# Shaping a nanobody against an Actinomycetota toxin

The target was a toxin from Actinomycetota, or possibly one domain of it. The site combined a helix, several strands and nearby loops, including the start of the chain.

Target sequence: MAIEWATSADKHGIDRDDALHAIENAVYVEQEFDEPRVPGHSKPWLFIGPPRTLGGPLLEVMVEIVPPRGMVVFHVMQARQKHLDRMKDQP

Starting nanobody: EVQLVESGGGLVQPGRSLTLSCAASGFSFSILLSGWYRQAPGKQRELVAAIIVRYTYYADSVKGRFTISRDNAKNSIYLQMNSLRPEDTALYYCAAFDTRIDKEYWGQGTQVTVSS

Structure prediction before any mutation:
């Protein structure tokens, strides 16, 4: 299983190691939170977690599971309020 | 040296259960990504179940029947397969991704055959 990075994941200048840290230490995960990015692909997952720097702002990281290889990260940026609000709405 | 060793495959009747095991050496399953794949004759290898950090993924064809789990003390992952069907017949592989060196590791596979 490999982690691949779409060009869109680099758009906001977040270091990939910070994105991986946010996934590994996520404080919130929502599986299949949105419609598939590409027809025929799975619905994406949303991870919200911290960067490597203590006290740094939470990141939102979006991934899709793409057989046969596994995971593609296609979105990384500082977490927006609309996604932080999902944390309040979950049990 | 990294090794993944699967066990637990076999021949079973439809509706029965099996537990597959995968023991790792040379790395830890507590890493980002590990899971189970299967390949039936003439088909592409498909992802069956995975552990992404602490969260689980299941292919639609196995949701509700299969459960993946991890035992960090034994450095192993498991696949509990319940309500087995003939279409689950395949060679099952465990796999892991080592984020430190960007490497995939695969076991040799264990055969599961579901037949009347």
């Amino acid at each position: 299983m490999a982690i691949e990075w779409a060009t869109s994941a680099d758009k906001h200048g977040i270091d990939r190691d910070d994105a991986l840290h946010a996934i590994e230490n996520a404080v919130y995960v929502e599986q299949e939170f949105d419609e598939p990015r590409v027809p025929g692909h799975s619905k994406p997952w949303l991870f919200i977690g911290p960067p490597r720097t203590l006290g740094g702002p939470l990141l939102e990281v979006m991934v899709e599971i793409v057989p046969p290889r596994g995971m593609v990260v296609f979105h990384v940026m500082q977490a927006r309020q609309k996604h932080l609000d999902r944390m309040k709405d979950q049990p | 040296e990294v090794q993944l060793v699967e066990s637990g495959g076999g021949l079973v009747q439809p509706g029965r259960s099996l537990t597959l095991s995968c023991a790792a050496s040379g790395f830890s399953f507590s890493i980002l990504l590990s899971g189970w794949y299967r390949q039936a004759p003439g088909k592409q290898r498909e992802l069956v179940a995975a552990i992404i950090v602490r969260y689980t993924y299941y292919a639609d064809s196995v949701k509700g029947r299969f459960t993946i789990s991890r035992d960090n003390a034994k450095n192993s992952i498991y696949l509990q397969m319940n309500s087995l069907r003939p279409e689950d017949t395949a060679l099952y592989y465990c796999a892991a991704f080592d984020t430190r060196i960007d490497k995939e590791y695969w076991g040799q596979g264990t055969q599961v055959t579901v037949s009347s």

Numbering runs sequentially along each chain and follows no antibody scheme. All structures and changes in binding described here were computed, not measured.

## 1. G35V

The binder's Gly35, in the first binding loop (CDR1), made no lasting target contact. The binder bearing G35V was predicted to stick about as well as the starting design, which remained the running best. Valine found no steady partner either, and the binder's Tyr37 and Ala50 lost contact with the target's Met1.

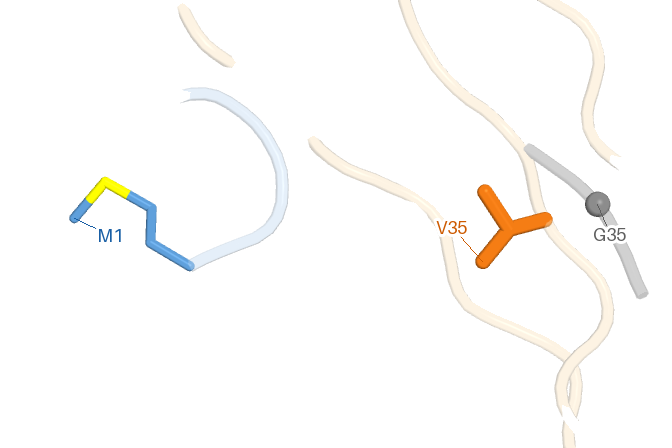
G35V near the target's Met1, with the old residue gray, the new one orange and the target blue. These views use one predicted model apiece and draw its polar contacts as dashes; the description keeps to bonds found in a majority of the models.

## 2. F97Y

Phe97 in CDR3 rested against the target's Ala2 and Ile3. F97Y was flagged as probably tighter in the prediction and became the running best. Tyrosine kept those partners and reached the target's Met1, which the binder's Ala50 released. The extra reach may have helped in this background, though that did not establish a need for the hydroxyl.

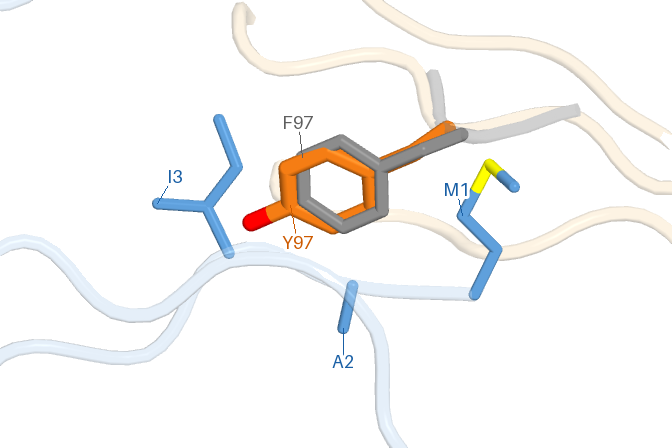
F97Y with the target's Met1, Ala2 and Ile3.

## 3. Y57V

Tyr57 in CDR2 lay against the target's strand residues Trp45 and Ile65. Taken alone, Y57V was predicted to bind less tightly than the running best and was dropped. Valine held only Trp45, and a salt bridge between the binder's Lys63 and the target's Glu32 disappeared. Valine was probably too short to span this hydrophobic patch.

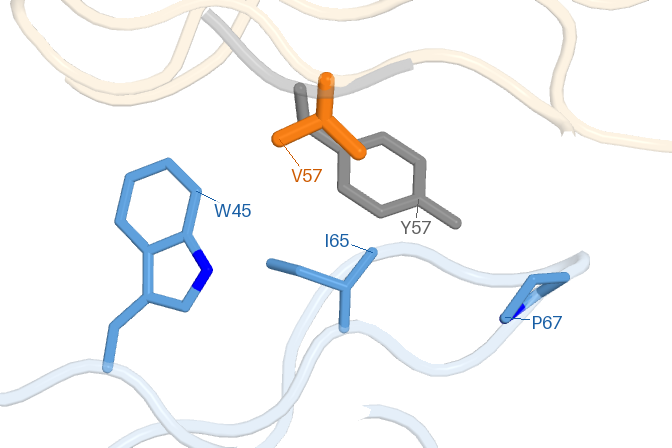
Y57V with the target's Trp45, Ile65 and Pro67.

## 4. I52Y

Ile52 in CDR2 nestled against the target's Trp45 and Met71. I52Y was expected to lower affinity sharply and was discarded. Tyrosine met the target's Ile23 instead, while the binder's Val53 lost Ile23 and its Tyr55 lost Trp45. The larger, more polar side chain probably did not fit and displaced its neighbours.

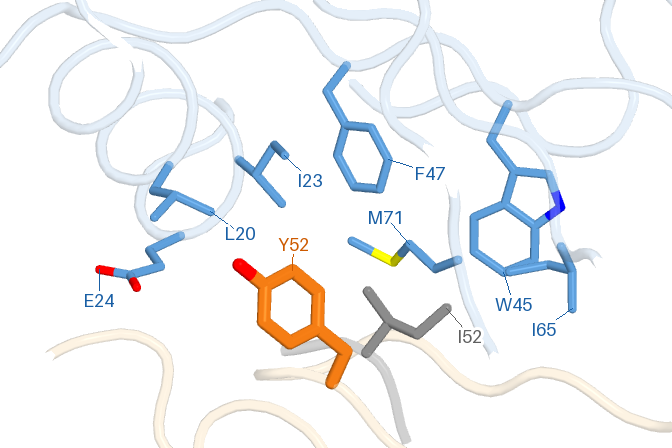
I52Y amid target residues including Ile23, Trp45 and Met71.

## 5. Y57W

The binder's Tyr57 still covered the target's Trp45 and Ile65. With Y57W, the computed strength of binding grew, and the substitution was kept. Tryptophan had the same partners, while the binder's Arg54 lost its hydrogen bond to the backbone of the target's Ala26. A broader ring plausibly buried more of the patch, consistent with valine's poorer showing.

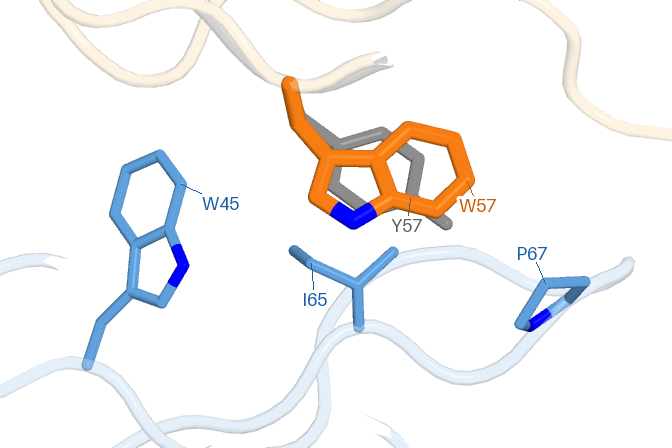
Y57W with the target's Trp45, Ile65 and Pro67.

## 6. S34A

Ser34 in CDR1 only grazed the target's Met1. Swapping in S34A gave a stronger predicted binder, the new running best. Alanine was equally peripheral, but the binder's Trp57 gained the target's Pro67, and its Leu32 left the target's Ile3. Removing the hydroxyl may have helped indirectly, by changing how the loop settled.

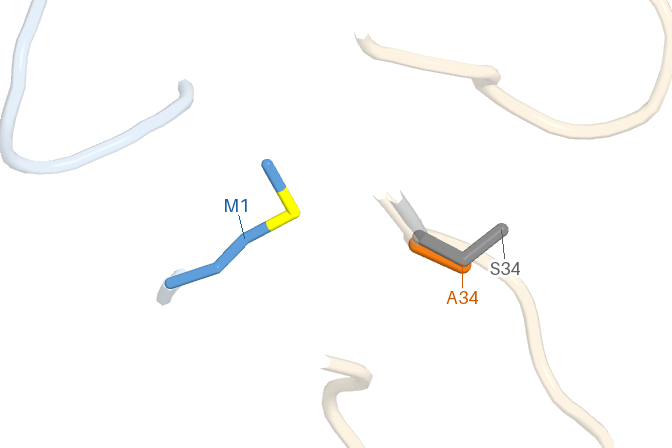
S34A beside the target's Met1.

## 7. A96I

Ala96, at the base of CDR3, scarcely reached the target's Met1. The binder bearing A96I was predicted to stick far worse than the running best and was set aside. The contacts were unchanged and offered no explanation. Isoleucine may have crowded the nanobody's own structure.

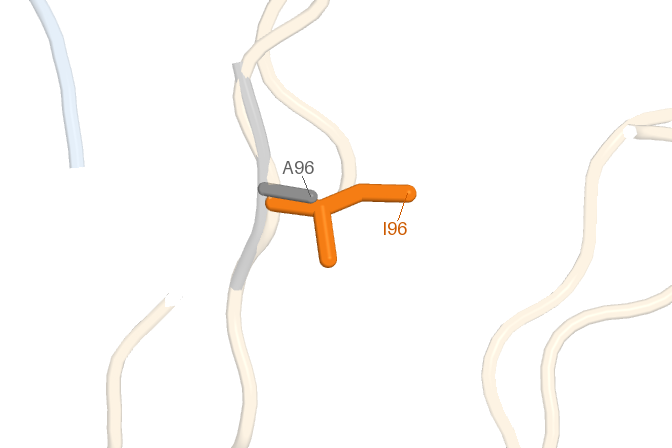
A96I, with no target residue near enough to draw.

## 8. E104F

Glu104 in CDR3 touched the target's Met1 and Ala2, hydrogen-bonded to the Met1 backbone and formed a salt bridge with the target's Arg69. The prediction flagged E104F as much looser, so glutamate stayed. Phenylalanine kept only the packing against Met1, and the binder's Tyr37, Leu47 and Thr99 also lost contacts. The likely cause was that a nonpolar ring could replace neither the charge nor the hydrogen bond.

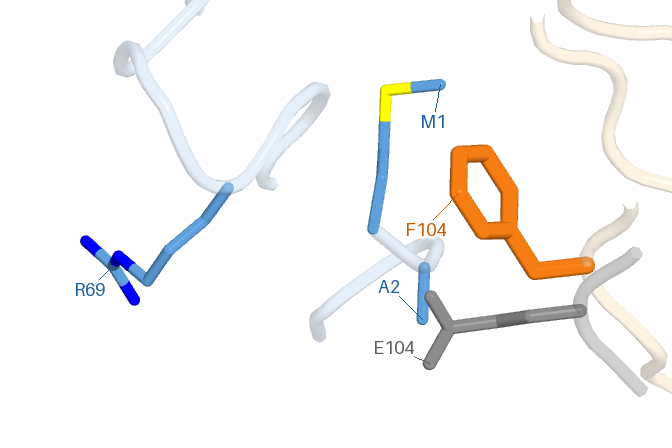
E104F with the target's Met1, Ala2 and Arg69.

## 9. T56P

Thr56 in CDR2 brushed the target's Gln31 and Trp45. Taken alone, T56P was predicted to bind more tightly than the running best and was carried forward. Proline's own contacts remained faint, but the binder's Leu32 and Leu47 gained the target's Leu20 and Pro67, respectively. Proline restricts the backbone and may have held CDR2 in a favorable shape.

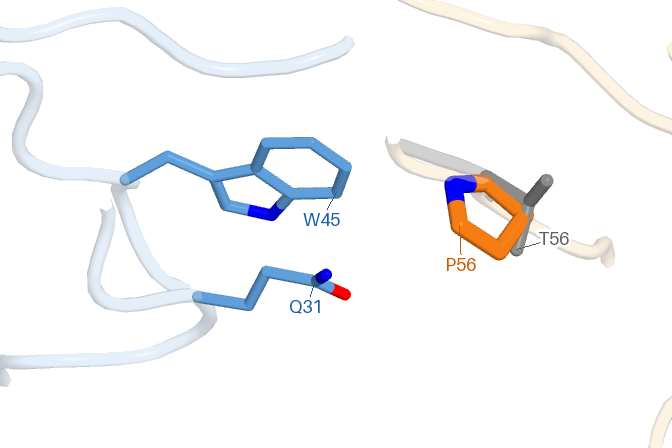
T56P with the target's Gln31 and Trp45.

## 10. S30P

Ser30 in CDR1 made glancing contact with the target's Glu24. S30P was expected to leave affinity about intact, and the running best stood. Proline had no steady target contact, suggesting that this edge position contributed little.

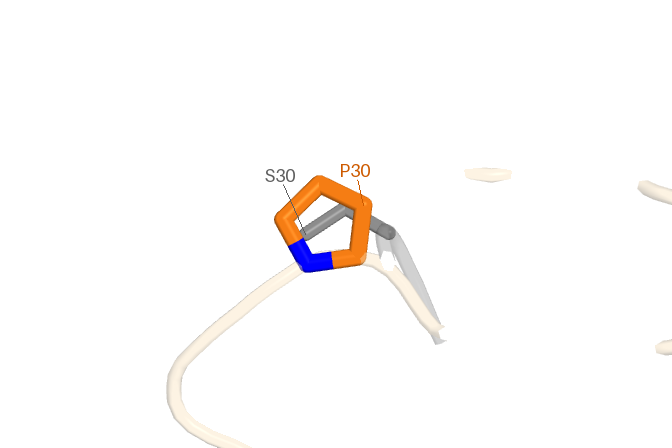
S30P, with no target residue within drawing range.

## 11. L32H

Leu32 in CDR1 lay along the target's helix at Leu20, Ile23 and Glu24. For the L32H variant, modelled binding strength shrank greatly, and leucine was retained. Histidine merely skimmed Glu24. The binder's Thr99 gained a hydrogen bond to that residue, but its Tyr37 and Leu47 lost the target's Pro68 and Pro67, respectively. The polar ring probably suited this largely hydrophobic helix face poorly.

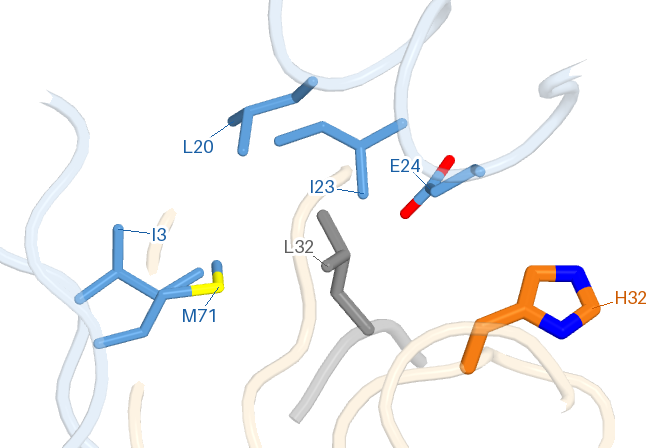
L32H amid target residues including Leu20, Ile23 and Glu24.

## 12. Y97F

The binder's Tyr97 covered the target's Met1, Ala2 and Ile3. Swapping in Y97F, a reversal of round 2, left an about equally good predicted binder, and tyrosine stayed. Phenylalanine gave up Met1 at no evident cost. Tyrosine's earlier advantage may therefore have depended on the surrounding sequence, which had since changed.

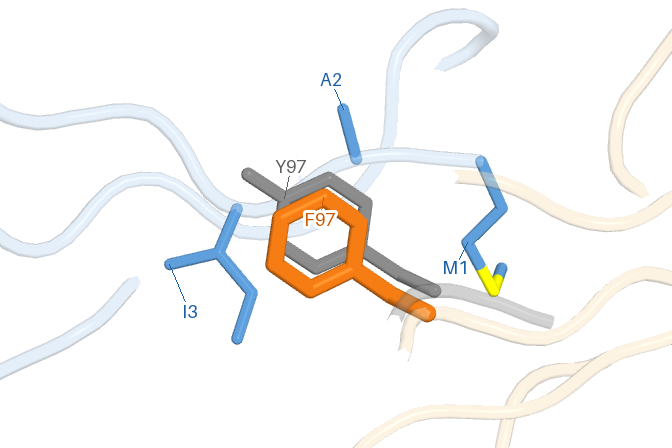
Y97F with the target's Met1, Ala2 and Ile3.

## 13. S30T

The binder's Ser30 remained just within reach of the target's Glu24. The binder bearing S30T was predicted to stick about as well as the running best and was not adopted. Like proline, threonine made no lasting contact, again suggesting a tolerant position.

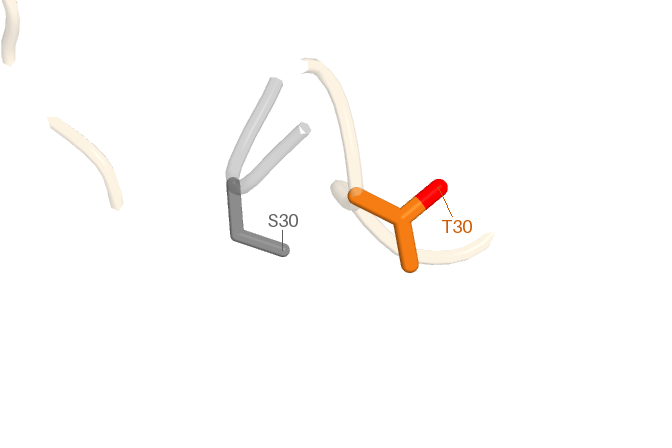
S30T, with no target residue close enough to show.

## 14. L33F

Leu33 in CDR1 pressed against the target's Met1, Ala2 and Ile3. L33F was flagged as far looser in the prediction and was rejected. Phenylalanine traded Met1 for the target's Met71, while the binder's Leu47 lost the target's Met1 and Pro67 and its Tyr97 lost Ala2. The ring was probably too bulky for the close fit around the target's N-terminus.

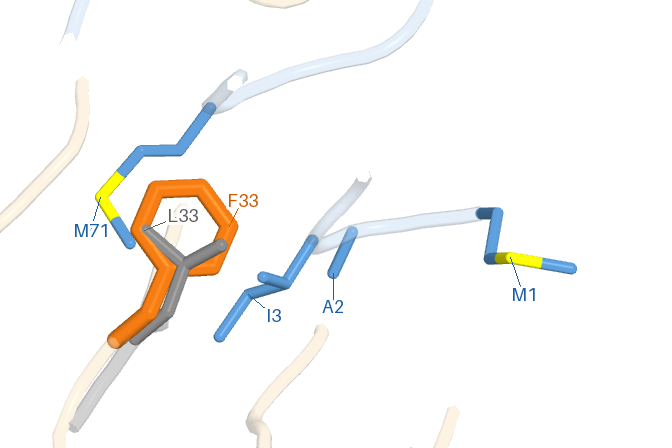
L33F with the target's Met1, Ala2, Ile3 and Met71.

## 15. Y97V

The binder's Tyr97 still spanned the target's Met1, Ala2 and Ile3. Taken alone, Y97V was predicted to bind about as tightly as the running best, which stood. Valine reached the same residues, although the binder's Leu47 lost Met1 and its Glu104 lost Ala2. An aromatic ring was apparently dispensable here.

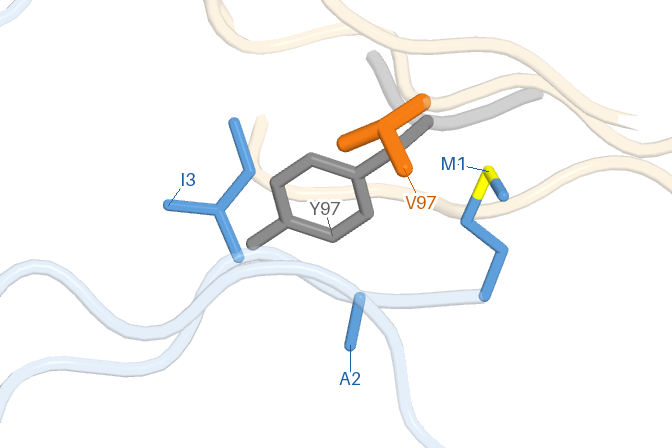
Y97V with the target's Met1, Ala2 and Ile3.

## 16. A50F

Ala50 in CDR2 touched the target's Met1 only lightly. A50F was expected to lower affinity greatly, so alanine remained. Phenylalanine contacted the target's Met1 and Ile65, but the binder's Leu47 and Ile52 lost those respective partners, and its Thr99 lost the target's Leu20. The ring seemed to take space that its neighbours had used better.

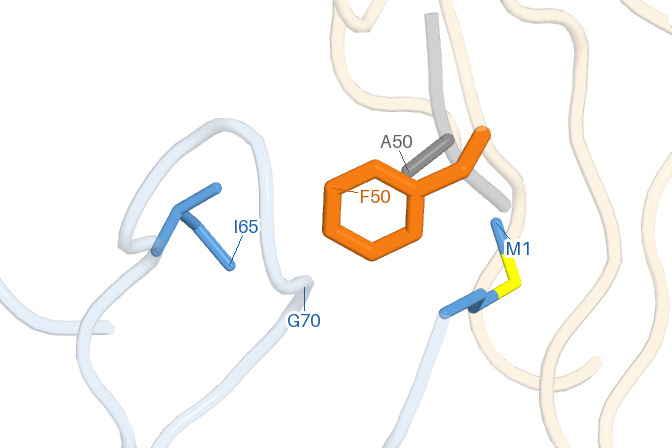
A50F with the target's Met1, Ile65 and Gly70.

## 17. L32F

The binder's Leu32 sat against the target's Leu20, Ile23 and Glu24. For the L32F variant, predicted binding strength shrank, and the substitution was dropped. Phenylalanine kept those partners and added the target's Ile3, but the binder's Leu47 lost the target's Pro67. Staying hydrophobic probably made it less costly than histidine, while its bulk may have shifted the fit.

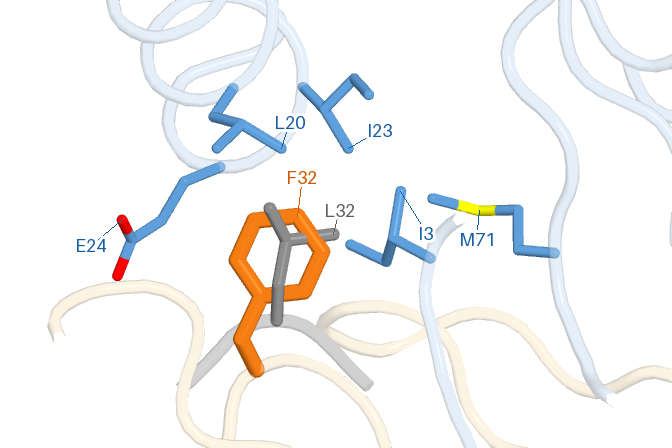
L32F amid target residues including Ile3, Leu20, Ile23 and Glu24.

## The resulting design

The overall best was the design from round 9, S34A+T56P+Y57W+F97Y. It was predicted to bind far better than the start, and its interface was modelled with confidence.

Final sequence: EVQLVESGGGLVQPGRSLTLSCAASGFSFSILLAGWYRQAPGKQRELVAAIIVRYPWYADSVKGRFTISRDNAKNSIYLQMNSLRPEDTALYYCAAYDTRIDKEYWGQGTQVTVSS

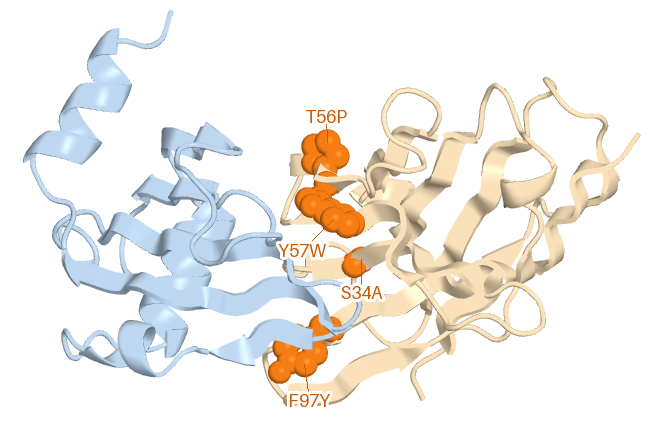
The final complex, with the target pale blue, the binder pale orange and the substituted side chains as orange spheres.

## What this target wants from a binder

At the target's N-terminus, the predictions favored a snug enclosure formed by the binder's Leu33, Tyr97, Glu104 and framework residues Tyr37 and Leu47. Glutamate at 104 supplied a backbone hydrogen bond, though its salt bridge did not appear in every model. Position 97 ultimately accepted tyrosine, phenylalanine or valine.

Against the target's helix, they favored leucine at binder position 32. Over the strands around the target's Trp45 and Ile65, they favored an aliphatic isoleucine at 52 and a broad tryptophan at 57. The binder's Ala34 and Pro56 appeared to help indirectly, while the substitutions tried at 30 and 35 mattered little.

The predictions argued against shrinking binder position 57, enlarging 50 or 96, and putting aromatic rings at 32, 33, 52 or 104. A larger side chain that gained contacts of its own often cost its neighbours theirs.